Scientist: The target is an exoribonuclease phosphorolytic domain-containing protein from Hyalella azteca, possibly just one domain of it, and the binder is an antibody Fv. Here are the sequences.
Target: MEEGNTSVVASVTGPTSGRVSARHHNKCNLEVQFCPCNGQPTIEERDVECIIGECIEEILASHLHPRATILLNIQELQSEHEHQLLTASLNGAVMALMDAGVQMQGLLAAVTCCYTHAGVVIVEPTALELQESKSSLVFVLESDTANVVACYQQGRLSVAEYTAVLNRAIEAAKEVFQFYRSEMLKRYSSHGCIDGQNEADYDYDPL
Starting antibody, heavy then light variable domain: VH: QVQLQQPGAELVKPGASVKLSCKASGYTDTRLVIHWVKQRPGHGLEWIGEIRFRYGTTNYNEKIQKKATLTADKSSSTAFMQLSSLTSEDSAVYYCARSENYQPMDVWGAGTTVTVSS VL: DILLTQSPAILSVSPGERVSFSCRASQSIGRFLHWYQQRTNGSPRLLIKYSKQLVSGIPSRFSGSGSGTDFTLSINSVESEDIANYYCQQMFSGPKTFGSGTKLEIK

A model of the two together, with the target as the first chain:
């Protein structure tokens, strides 16, 4: 997934037979690993892992795969802004889960927005637009319901300003969900008619 | 200084198809969206649809008869609109216009005049 | 789909007069309304974005106002070069619909 000049690669391994924990013996275990482009994860990169894990837990059909482990790896290729990185990482993770055939209760789309000092809402802003903004936000939206699963905000907004940004984010998320569907249709068409054989490896074409 | 290049005119027969091009020149980025707008002689502007280069996704005006199919070639920054099953009511000027994501249409092509002869 | 109603269809004014163009949306669209000018045989050009932000290069005699459902484009001193059709457009949701347009004529 790419967001401005930010790009990541996501891959999924599993579900496989995994360890049963007492807290989750009726559920699938999700493990998320975020790999920065320039070394070992810092505290900020571990926050990305936690955020992705919490959001994905909301949509996994974990009860259908009890005692299984799903391993989600996210490799940063380049990054200009932390909100762009979070958006690319979450959307890449969702795409990787779909490509791997993981059963999910729904889909998530992350959308980066900002609110300018001039009172304008910008959707999918550049890093410069984010830097110059009054507030920058990442919304994580659920398909079907448009419920806000999470919001990560820098800067201050009134309730009215926040609502204006959210309304634009909801509309933008529809485009992301349409993109997911389009990519899945292309993959079915390009793989031909070999039933029961799906490749779990998924690489984004970095465009 | 983005510019949109469109051919000036197309003459087609009723029932035929035509494929219109819109080439974006100058600096463009992944946020490029190309919109298509129809204007019959003496009439206003009618939004046909859009193609979003980042995702390759399309959206169409569902209240008008579907005659248009939108495609794009990212490598050449060129958008295409194919109009099919043409009738005299399809004789119009067809503009392309660009926006960046959800911004307004700030650059317009000169338009292609399509004439359906009968 | 969001309908935009422009009124009147034709405005006839003398040079130097103030003129206002009305656009009404069928539902609230916040400030996501834009104004375009189209001279005879020309392509549309963006004048006002987000209801009231003047686009760079557009004369300061043009202004816009409104929010929600009712929007106004104004020219405070009409010049002969302003003879054109004026269209509003919403980009809030759904099809990016245009209003029917208002033609400005000089007496």
């Amino acid at each position: 997934m790419e967001e401005g000049n930010t790009s990541v690669v996501a891959s999924v391994t599993g579900p496989t037979s995994g360890r049963v924990s007492a807290r989750h013996h009726n559920k699938c275990n999700l493990e998320v690993q975020f790999c920065p482009c320039n070394g070992q994860p810092t505290i900020e990169e571990r926050d990305v892992e936690c955020i992705i894990g919490e959001c994905i837990e909301e949509i996994l059909a974990s009860h259908l795969h009890p005692r299984a482990t799903i391993l989600l790896n996210i490799q940063e290729l380049q990054s200009e802004h932390e909100h762009q990185l979070l958006t690319a990482s979450l959307n890449g993770a969702v795409m990787a889960l779909m490509d791997a055939g993981v059963q999910m209760q729904g889909l998530l789309a992350a959308v980066t927005c900002c609110y300018t000092h001039a009172g304008v809402v910008i959707v999918e802003p550049t890093a410069l637009e984010l830097q110059e903004s009054k507030s920058s936000l990442v919304f994580v939206l659920e398909s079907d319901t448009a419920n806000v699963v999470a919001c990560y905000q820098q800067g201050r907004l009134s309730v009215a300003e926040y609502t204006a940004v959210l309304n634009r984010a909801i509309e933008a998320a529809k485009e992301v969900f349409q993109f997911y569907r389009s990519e899945m249709l292309k993959r079915y068409s390009s793989h031909g008619c070999i039933d029961g054989q799906n490749e779990a490896d998924y690489d984004y074409d970095p465009l | 200084q983005v510019q949109l290049q469109q051919p000036g005119a197309e003459l087609v027969k009723p029932g035929a198809s035509v494929k219109l091009s819109c080439k974006a020149s100058g600096y463009t980025d992944t946020r490029l969206v190309i919109h298509w707008v129809k204007q019959r002689p003496g009439h206003g502007l009618e939004w046909i649809g859009e193609i979003r280069f980042r995702y390759g996704t399309t959206n169409y005006n569902e209240k008008i008869q579907k005659k248009a199919t939108l495609t794009a070639d990212k490598s050449s920054s060129t958008a295409f609109m194919q109009l099919s099953s043409l009738t005299s009511e399809d004789s119009a000027v067809y503009y392309c216009a660009r926006s960046e994501n959800y911004q307004p249409m700030d650059v317009w092509g000169a338009g292609t005049t399509v004439t359906v002869s009968s | 789909d969001i309908l935009l109603t422009q009124s009147p269809a034709i405005l006839s004014v003398s040079p130097g007069e103030r003129v206002s163009f009305s656009c009404r949306a069928s539902q609230s669209i916040g400030r996501f309304l834009h104004w375009y000018q189209q001279r005879t045989n020309g392509s549309p050009r963006l004048l006002i974005k987000y209801s009231k932000q003047l686009v760079s290069g557009i004369p300061s005699r043009f202004s816009g106002s409104g929010s929600g459902t009712d929007f106004t484009l104004s020219i405070n001193s009409v010049e002969s070069e302003d003879i054109a059709n004026y269209y509003c457009q919403q980009m809030f949701s759904g099809p990016k619909t245009f209003g029917s347009g208002t033609k400005l004529e000089i007496k």
Where does the antibody sit?

Colleague: On a helix and the strand and loop beside it. I use H: and L: for the antibody chains, say "target" for the other side, and number each chain sequentially. Everything here, structures and outcomes alike, is computed; no assay stands behind it. In the starting model, H:Arg52 and H:Arg54 in CDR-H2 form salt bridges with target Glu175 and Glu124. H:Tyr55 and H:Thr57 hydrogen-bond to those same acids and rest against target Phe179. H:Tyr102 in CDR-H3 lies on target Val123 and Ala172. The light chain gathers around target Arg168, with L:Tyr50 on target Val120.

Scientist: Which direction does the affinity for the target move with H:Thr57Lys + H:Gln103Pro + L:Met91Glu + L:Ser93Leu?

Colleague: Downward, and by a lot, according to the prediction. H:Thr57 starts with a hydrogen bond to target Glu175 and contact with Gln178 and Phe179, while L:Met91 holds target Arg168 through its backbone. H:Gln103 and L:Ser93 only graze target Ile122 and Glu171. The candidate has no reliably modelled placement, so its new contacts can't be read. Lysine's charge might seem to suit Glu175, but four substitutions arrive together and none can be singled out. The working design stays as it is.

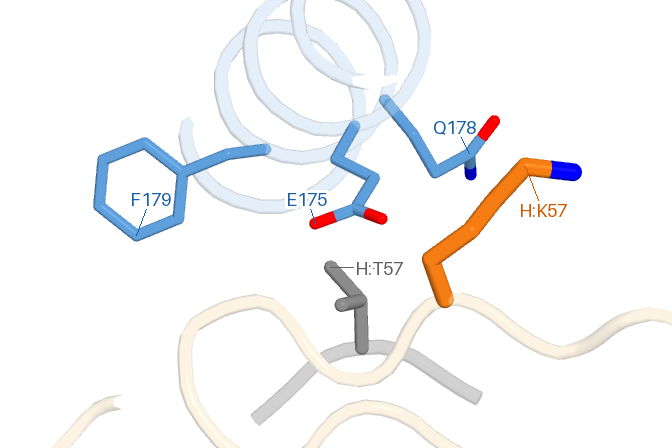
Close-up of H:Thr57Lys near target Glu175, Gln178 and Phe179, with the old side chain gray, the new one orange and the target's residues blue. These views use one predicted model apiece and draw its polar contacts as dashes; the text counts only contacts that most of the models share.

Scientist: Does H:Arg31Val + H:Arg52Leu + L:Phe32Val + L:Ser93Gly disrupt the binder's association with the target?

Colleague: Yes, association is badly disrupted in the prediction, and again no dependable placement emerges. Beforehand, H:Arg52 pairs with target Glu175, H:Arg31 in CDR-H1 lightly meets target Glu124, Thr126 and Glu129, and L:Phe32 in CDR-L1 lies on target Arg168. Losing two positive charges opposite acidic residues is a plausible cause, though the light-chain substitutions may share the blame. The starting antibody remains the working design.

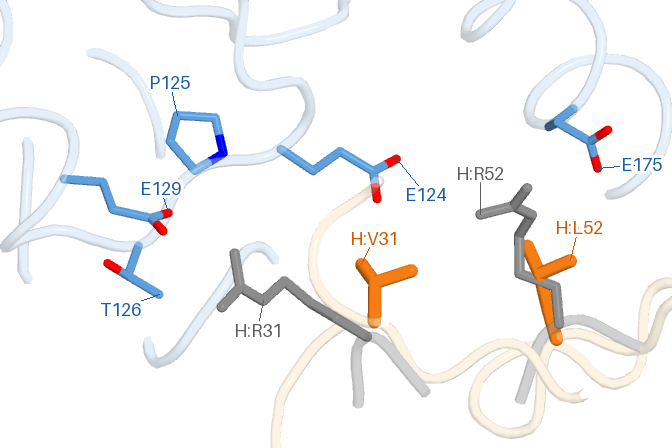
Close-up of H:Arg31Val and H:Arg52Leu, laid onto the earlier design's pose, with target Glu124, Pro125, Thr126, Glu129 and Glu175.

Scientist: Kindly let me know what you would expect H:Gly56Leu + H:Thr57Pro + L:Phe32Gln + L:Lys96Tyr to do to the strength of binding, if anything.

Colleague: Probably weaken it, going by the prediction, though less drastically than the earlier candidates. H:Gly56 and L:Lys96 have no steady target contact to lose. H:Thr57 does, and proline has no hydroxyl with which to replace its hydrogen bond to target Glu175. That is only a suspicion: the model can't place this candidate firmly, and the four substitutions are tangled together. None is kept.

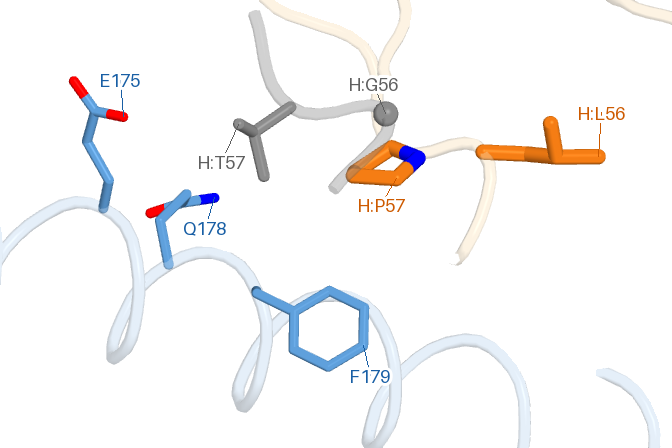
Close-up of H:Thr57Pro and H:Gly56Leu with target Glu175, Gln178 and Phe179.

Scientist: Which direction does the affinity move with L:Phe32Gln alone?

Colleague: Upward, by a plain margin, in the prediction. L:Phe32 rests on target Arg168. Glutamine keeps that contact, and its side chain adds a hydrogen bond to the backbone of target Val121. A polar side chain that can hydrogen-bond probably suits this spot better than a purely hydrophobic ring. The model does give up H:Tyr55's hydrogen bond to target Glu124 and L:Met91's backbone bond to target Arg168. L:Gln32 joins the working design.

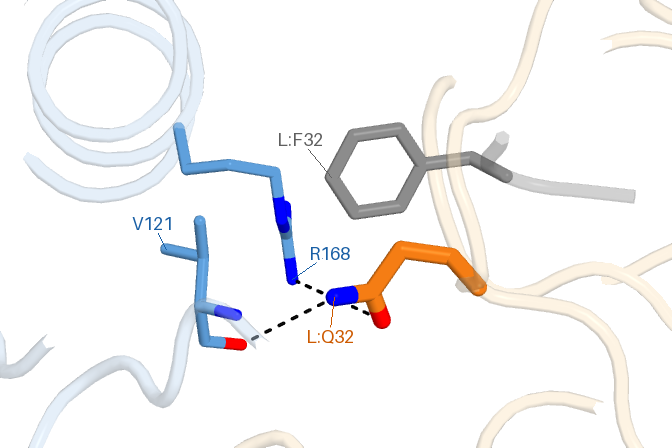
Close-up of L:Phe32Gln with target Val121 and Arg168.

Scientist: Does H:Tyr102Phe, added to that, disrupt the binder's association with the target?

Colleague: No, association is promoted, plainly so, as computed. The tyrosine touches target Val123, Glu124, Ala172 and Glu175. The phenylalanine stays on Val123 and Ala172 but swaps the two glutamates for Arg168 and Glu171. Losing the hydroxyl may let the ring settle better in this pose. Nearby, H:Arg31 gains a salt bridge with target Glu129, while H:Asn101 loses a hydrogen bond to the backbone of Glu124. The working design now carries L:Gln32 and H:Phe102.

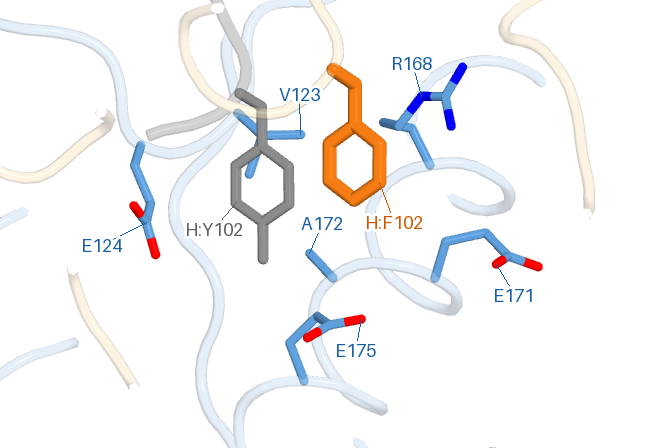
Close-up of H:Tyr102Phe with target Val123, Glu124, Arg168, Glu171, Ala172 and Glu175.

Scientist: What would you expect L:Met91Asp to do to the strength of binding, if anything?

Colleague: Probably weaken it, the prediction says, by a clear margin. That's surprising, because the aspartate keeps the backbone hydrogen bond to target Arg168 and adds a salt bridge to it. Against that, L:Phe92 loses its own backbone bond to Arg168, and H:Arg31 no longer rests against target Glu124. Whether those losses account for the result, the contacts can't settle. Methionine stays.

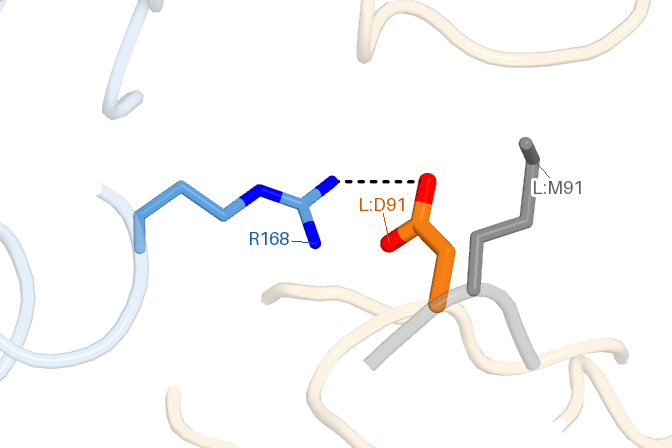
Close-up of L:Met91Asp with target Arg168.

Scientist: Which way does affinity go with H:Thr58Pro?

Colleague: Downward, and steeply, in the prediction. H:Thr58 in CDR-H2 only brushes target Gln178 in the working design, so lost contact explains little. Proline's rigid ring may instead disturb the loop that carries H:Arg52, H:Arg54 and H:Thr57. The model offers no trustworthy placement to check this against. Threonine stays.

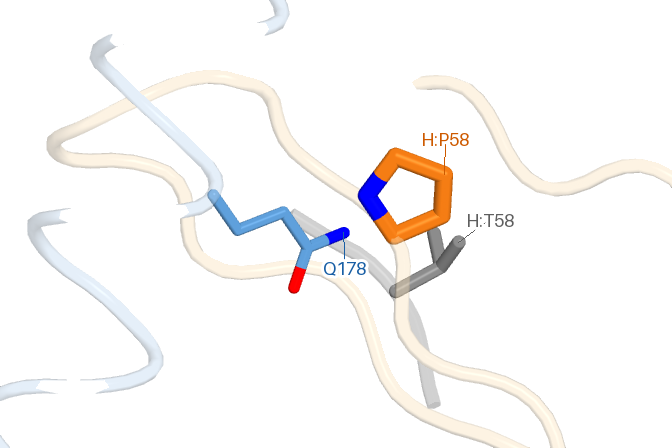
Close-up of H:Thr58Pro with target Gln178.

Scientist: Does H:Thr57Ala disrupt the association?

Colleague: Yes, severely, by computation. H:Thr57 hydrogen-bonds to target Glu175 and sits against Gln178. Alanine is smaller and has no hydroxyl, so it can't make that bond, which is the likeliest reason. This candidate also lacks a believable placement, but here the substitution stands alone, so the predicted loss belongs to it. The working design is unchanged.

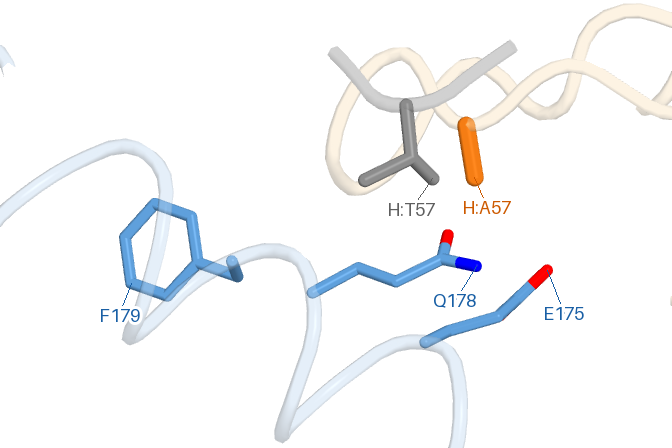
Close-up of H:Thr57Ala with target Glu175, Gln178 and Phe179.

Scientist: And L:Lys96Tyr by itself: what would you expect it to do to the strength of binding?

Colleague: Probably strengthen it, by a plain margin in the prediction. L:Lys96 in CDR-L3 has no steady partner; the tyrosine lightly meets target Arg168 and Glu171. Removing a positive charge from the neighborhood of Arg168 may help. The gain comes despite lost hydrogen bonds from H:Tyr55 to target Glu124 and from H:Asn59 to Glu175. The working design now has L:Gln32, H:Phe102 and L:Tyr96.

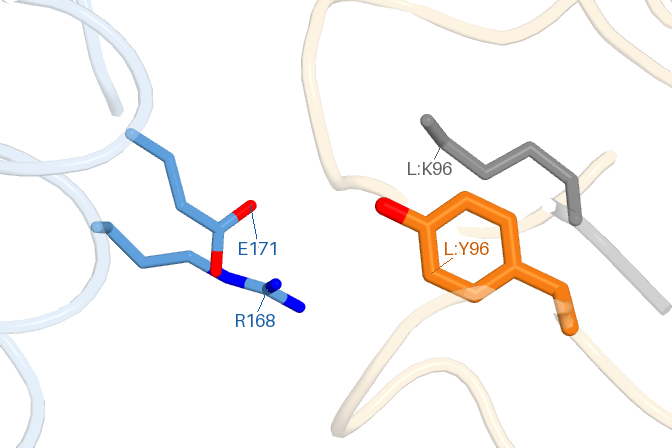
Close-up of L:Lys96Tyr with target Arg168 and Glu171.

Scientist: Which direction does affinity move if H:Phe102Tyr restores the original residue?

Colleague: Downward, by a large step, in the prediction, which agrees with the earlier gain from phenylalanine. The tyrosine keeps target Val123 and Ala172 but leaves Arg168 and Glu171. The whole pose shifts, and H:Arg31 loses its salt bridge with target Glu129 and its contact with Glu124. The extra hydroxyl probably fits poorly in this setting. Phenylalanine stays.

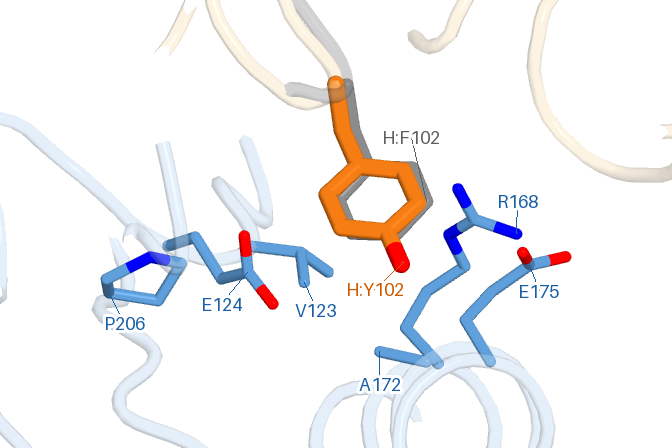
Close-up of H:Phe102Tyr, with the old binder laid onto the new pose, near target Val123, Glu124, Arg168, Ala172, Glu175 and Pro206.

Scientist: Does L:Met91Asp disrupt association now that L:Tyr96 and H:Phe102 are both present?

Colleague: Yes, and heavily, as modelled. The backbone hydrogen bond to target Arg168 survives, but this time the aspartate forms no salt bridge, so its charge probably earns little. H:Arg31 and H:Arg54 also lose contact with target Glu124, and H:Glu50 ends up near Glu175, like charge facing like. Methionine is retained.

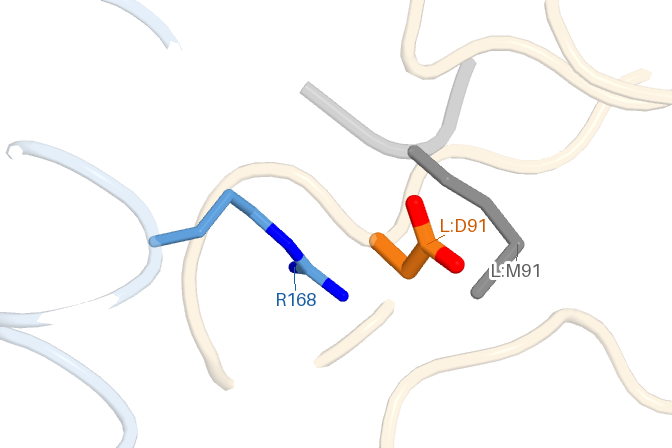
Close-up of L:Met91Asp in the updated design with target Arg168.

Scientist: What would you expect of H:Arg52Ser?

Colleague: Probably a much weaker binder, on the prediction. H:Arg52 rests against target Glu175 and forms a salt bridge with it. Serine is short and uncharged, so that pairing cannot survive, which likely explains the drop. No solid placement is modelled for the candidate. Arginine stays.

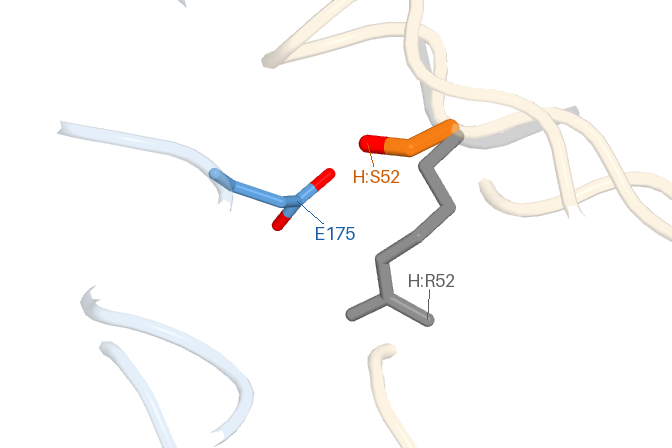
Close-up of H:Arg52Ser, laid onto the earlier design's pose, with target Glu175.

Scientist: Which way does H:Arg31His push affinity?

Colleague: Downward, a long way, by prediction. The arginine's side chain hydrogen-bonds to the backbone of target Glu124 and forms a salt bridge with Glu129. Histidine is shorter and mostly uncharged at neutral pH, so it is probably a poor stand-in beside these acids. Its placement can't be modelled with confidence either. The working design keeps H:Arg31.

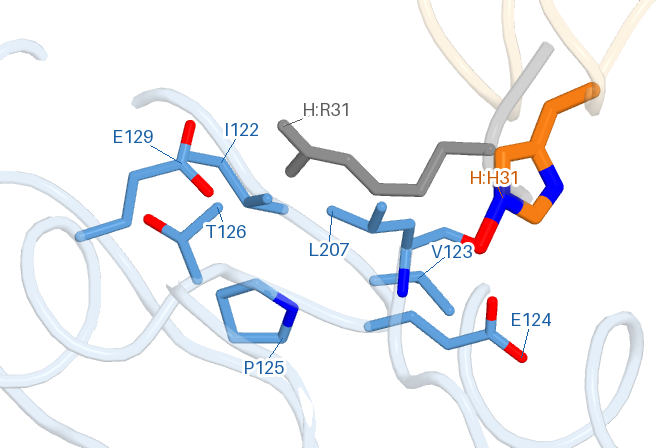
Close-up of H:Arg31His with target Ile122, Val123, Glu124, Pro125, Thr126, Glu129 and Leu207.

Scientist: Does L:Phe92Trp disrupt association?

Colleague: Yes, to a plain but not drastic degree, in the prediction. L:Phe92 in CDR-L3 only skims target Arg168 and Glu171. Tryptophan reaches target Asn167 and gains a backbone hydrogen bond to Arg168, yet L:Gln32 loses its hydrogen bond to Arg168 and H:Thr57 its contact with Glu175. The larger ring may unsettle its neighbors, though the contacts are too mixed to prove it. Phenylalanine stays.

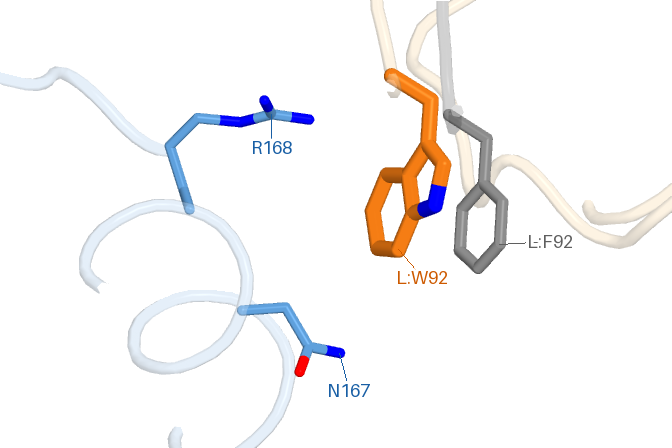
Close-up of L:Phe92Trp with target Asn167 and Arg168.

Scientist: What would you expect H:Phe102Tyr + L:Gly30Val + L:Met91Asp + L:Gly94Gln to do to the strength of binding?

Colleague: Probably strengthen it, by a plain margin in the prediction, even though H:Phe102Tyr and L:Met91Asp each look harmful alone. The pose shifts. H:Tyr102 now touches target Val123, Arg168, Glu171 and Ala172, with a backbone hydrogen bond to Arg168. L:Asp91 holds Arg168 by backbone bond and salt bridge. L:Val30, formerly an idle glycine, rests on target Ala160 and Glu161, and L:Gln94, likewise, on Glu171. The price is H:Arg31's contacts and H:Arg52's salt bridge. The added light-chain contacts may make the new pose worthwhile, but no single substitution can claim the credit. All four are adopted.

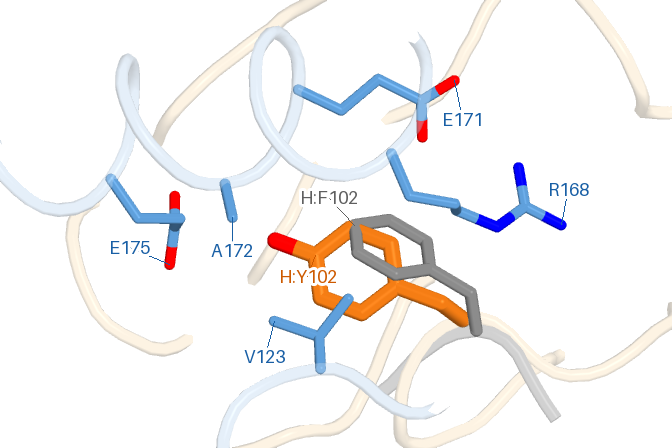
Close-up of H:Phe102Tyr in the four-substitution candidate with target Val123, Arg168, Glu171, Ala172 and Glu175.

Scientist: So which design comes out on top?

Colleague: This one, predicted to be far better than the start and with a confidently modelled interface. It carries L:Val30, L:Gln32, L:Asp91, L:Gln94 and L:Tyr96, with H:102 back to its original tyrosine.
Best design, heavy then light variable domain: VH: QVQLQQPGAELVKPGASVKLSCKASGYTDTRLVIHWVKQRPGHGLEWIGEIRFRYGTTNYNEKIQKKATLTADKSSSTAFMQLSSLTSEDSAVYYCARSENYQPMDVWGAGTTVTVSS VL: DILLTQSPAILSVSPGERVSFSCRASQSIVRQLHWYQQRTNGSPRLLIKYSKQLVSGIPSRFSGSGSGTDFTLSINSVESEDIANYYCQQDFSQPYTFGSGTKLEIK

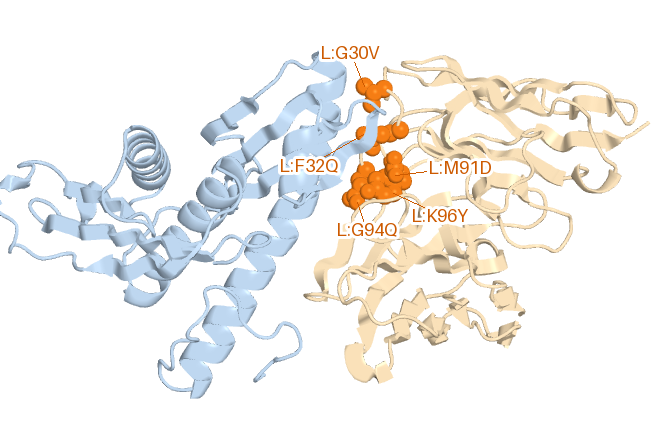
The whole final complex, target pale blue and binder pale orange, with side chains that differ from the start as orange spheres.

Scientist: What, then, does this target want from a binder?

Colleague: The predictions favor positive charge and hydrogen bonding from CDR-H2 toward the target's acids. H:Arg54 pairs with Glu124; H:Arg52 stays against Glu175, even without its salt bridge, and serine there looks costly. H:57 wants threonine's small hydroxyl: alanine fails alone, while lysine and proline fail only in mixed company. Proline at H:58 is best avoided.

Around target Arg168, they favor an aromatic at H:102, phenylalanine in the earlier pose and tyrosine in the final one, and tyrosine at L:96, which finally hydrogen-bonds to Arg168 and Glu171. L:Asp91 is favored only alongside its three companions. L:92 prefers phenylalanine to tryptophan. Glutamine at L:32 helps when introduced, though it has no steady contact in the final model. L:Val30 and L:Gln94 add contacts, but their separate worth is untested. H:Arg31 matters in the earlier pose, where histidine does badly; its role in the final one is open.

The broader lesson is that a substitution's predicted value depends on the pose around it, so a residue rejected in one setting may deserve another look when its neighbors change.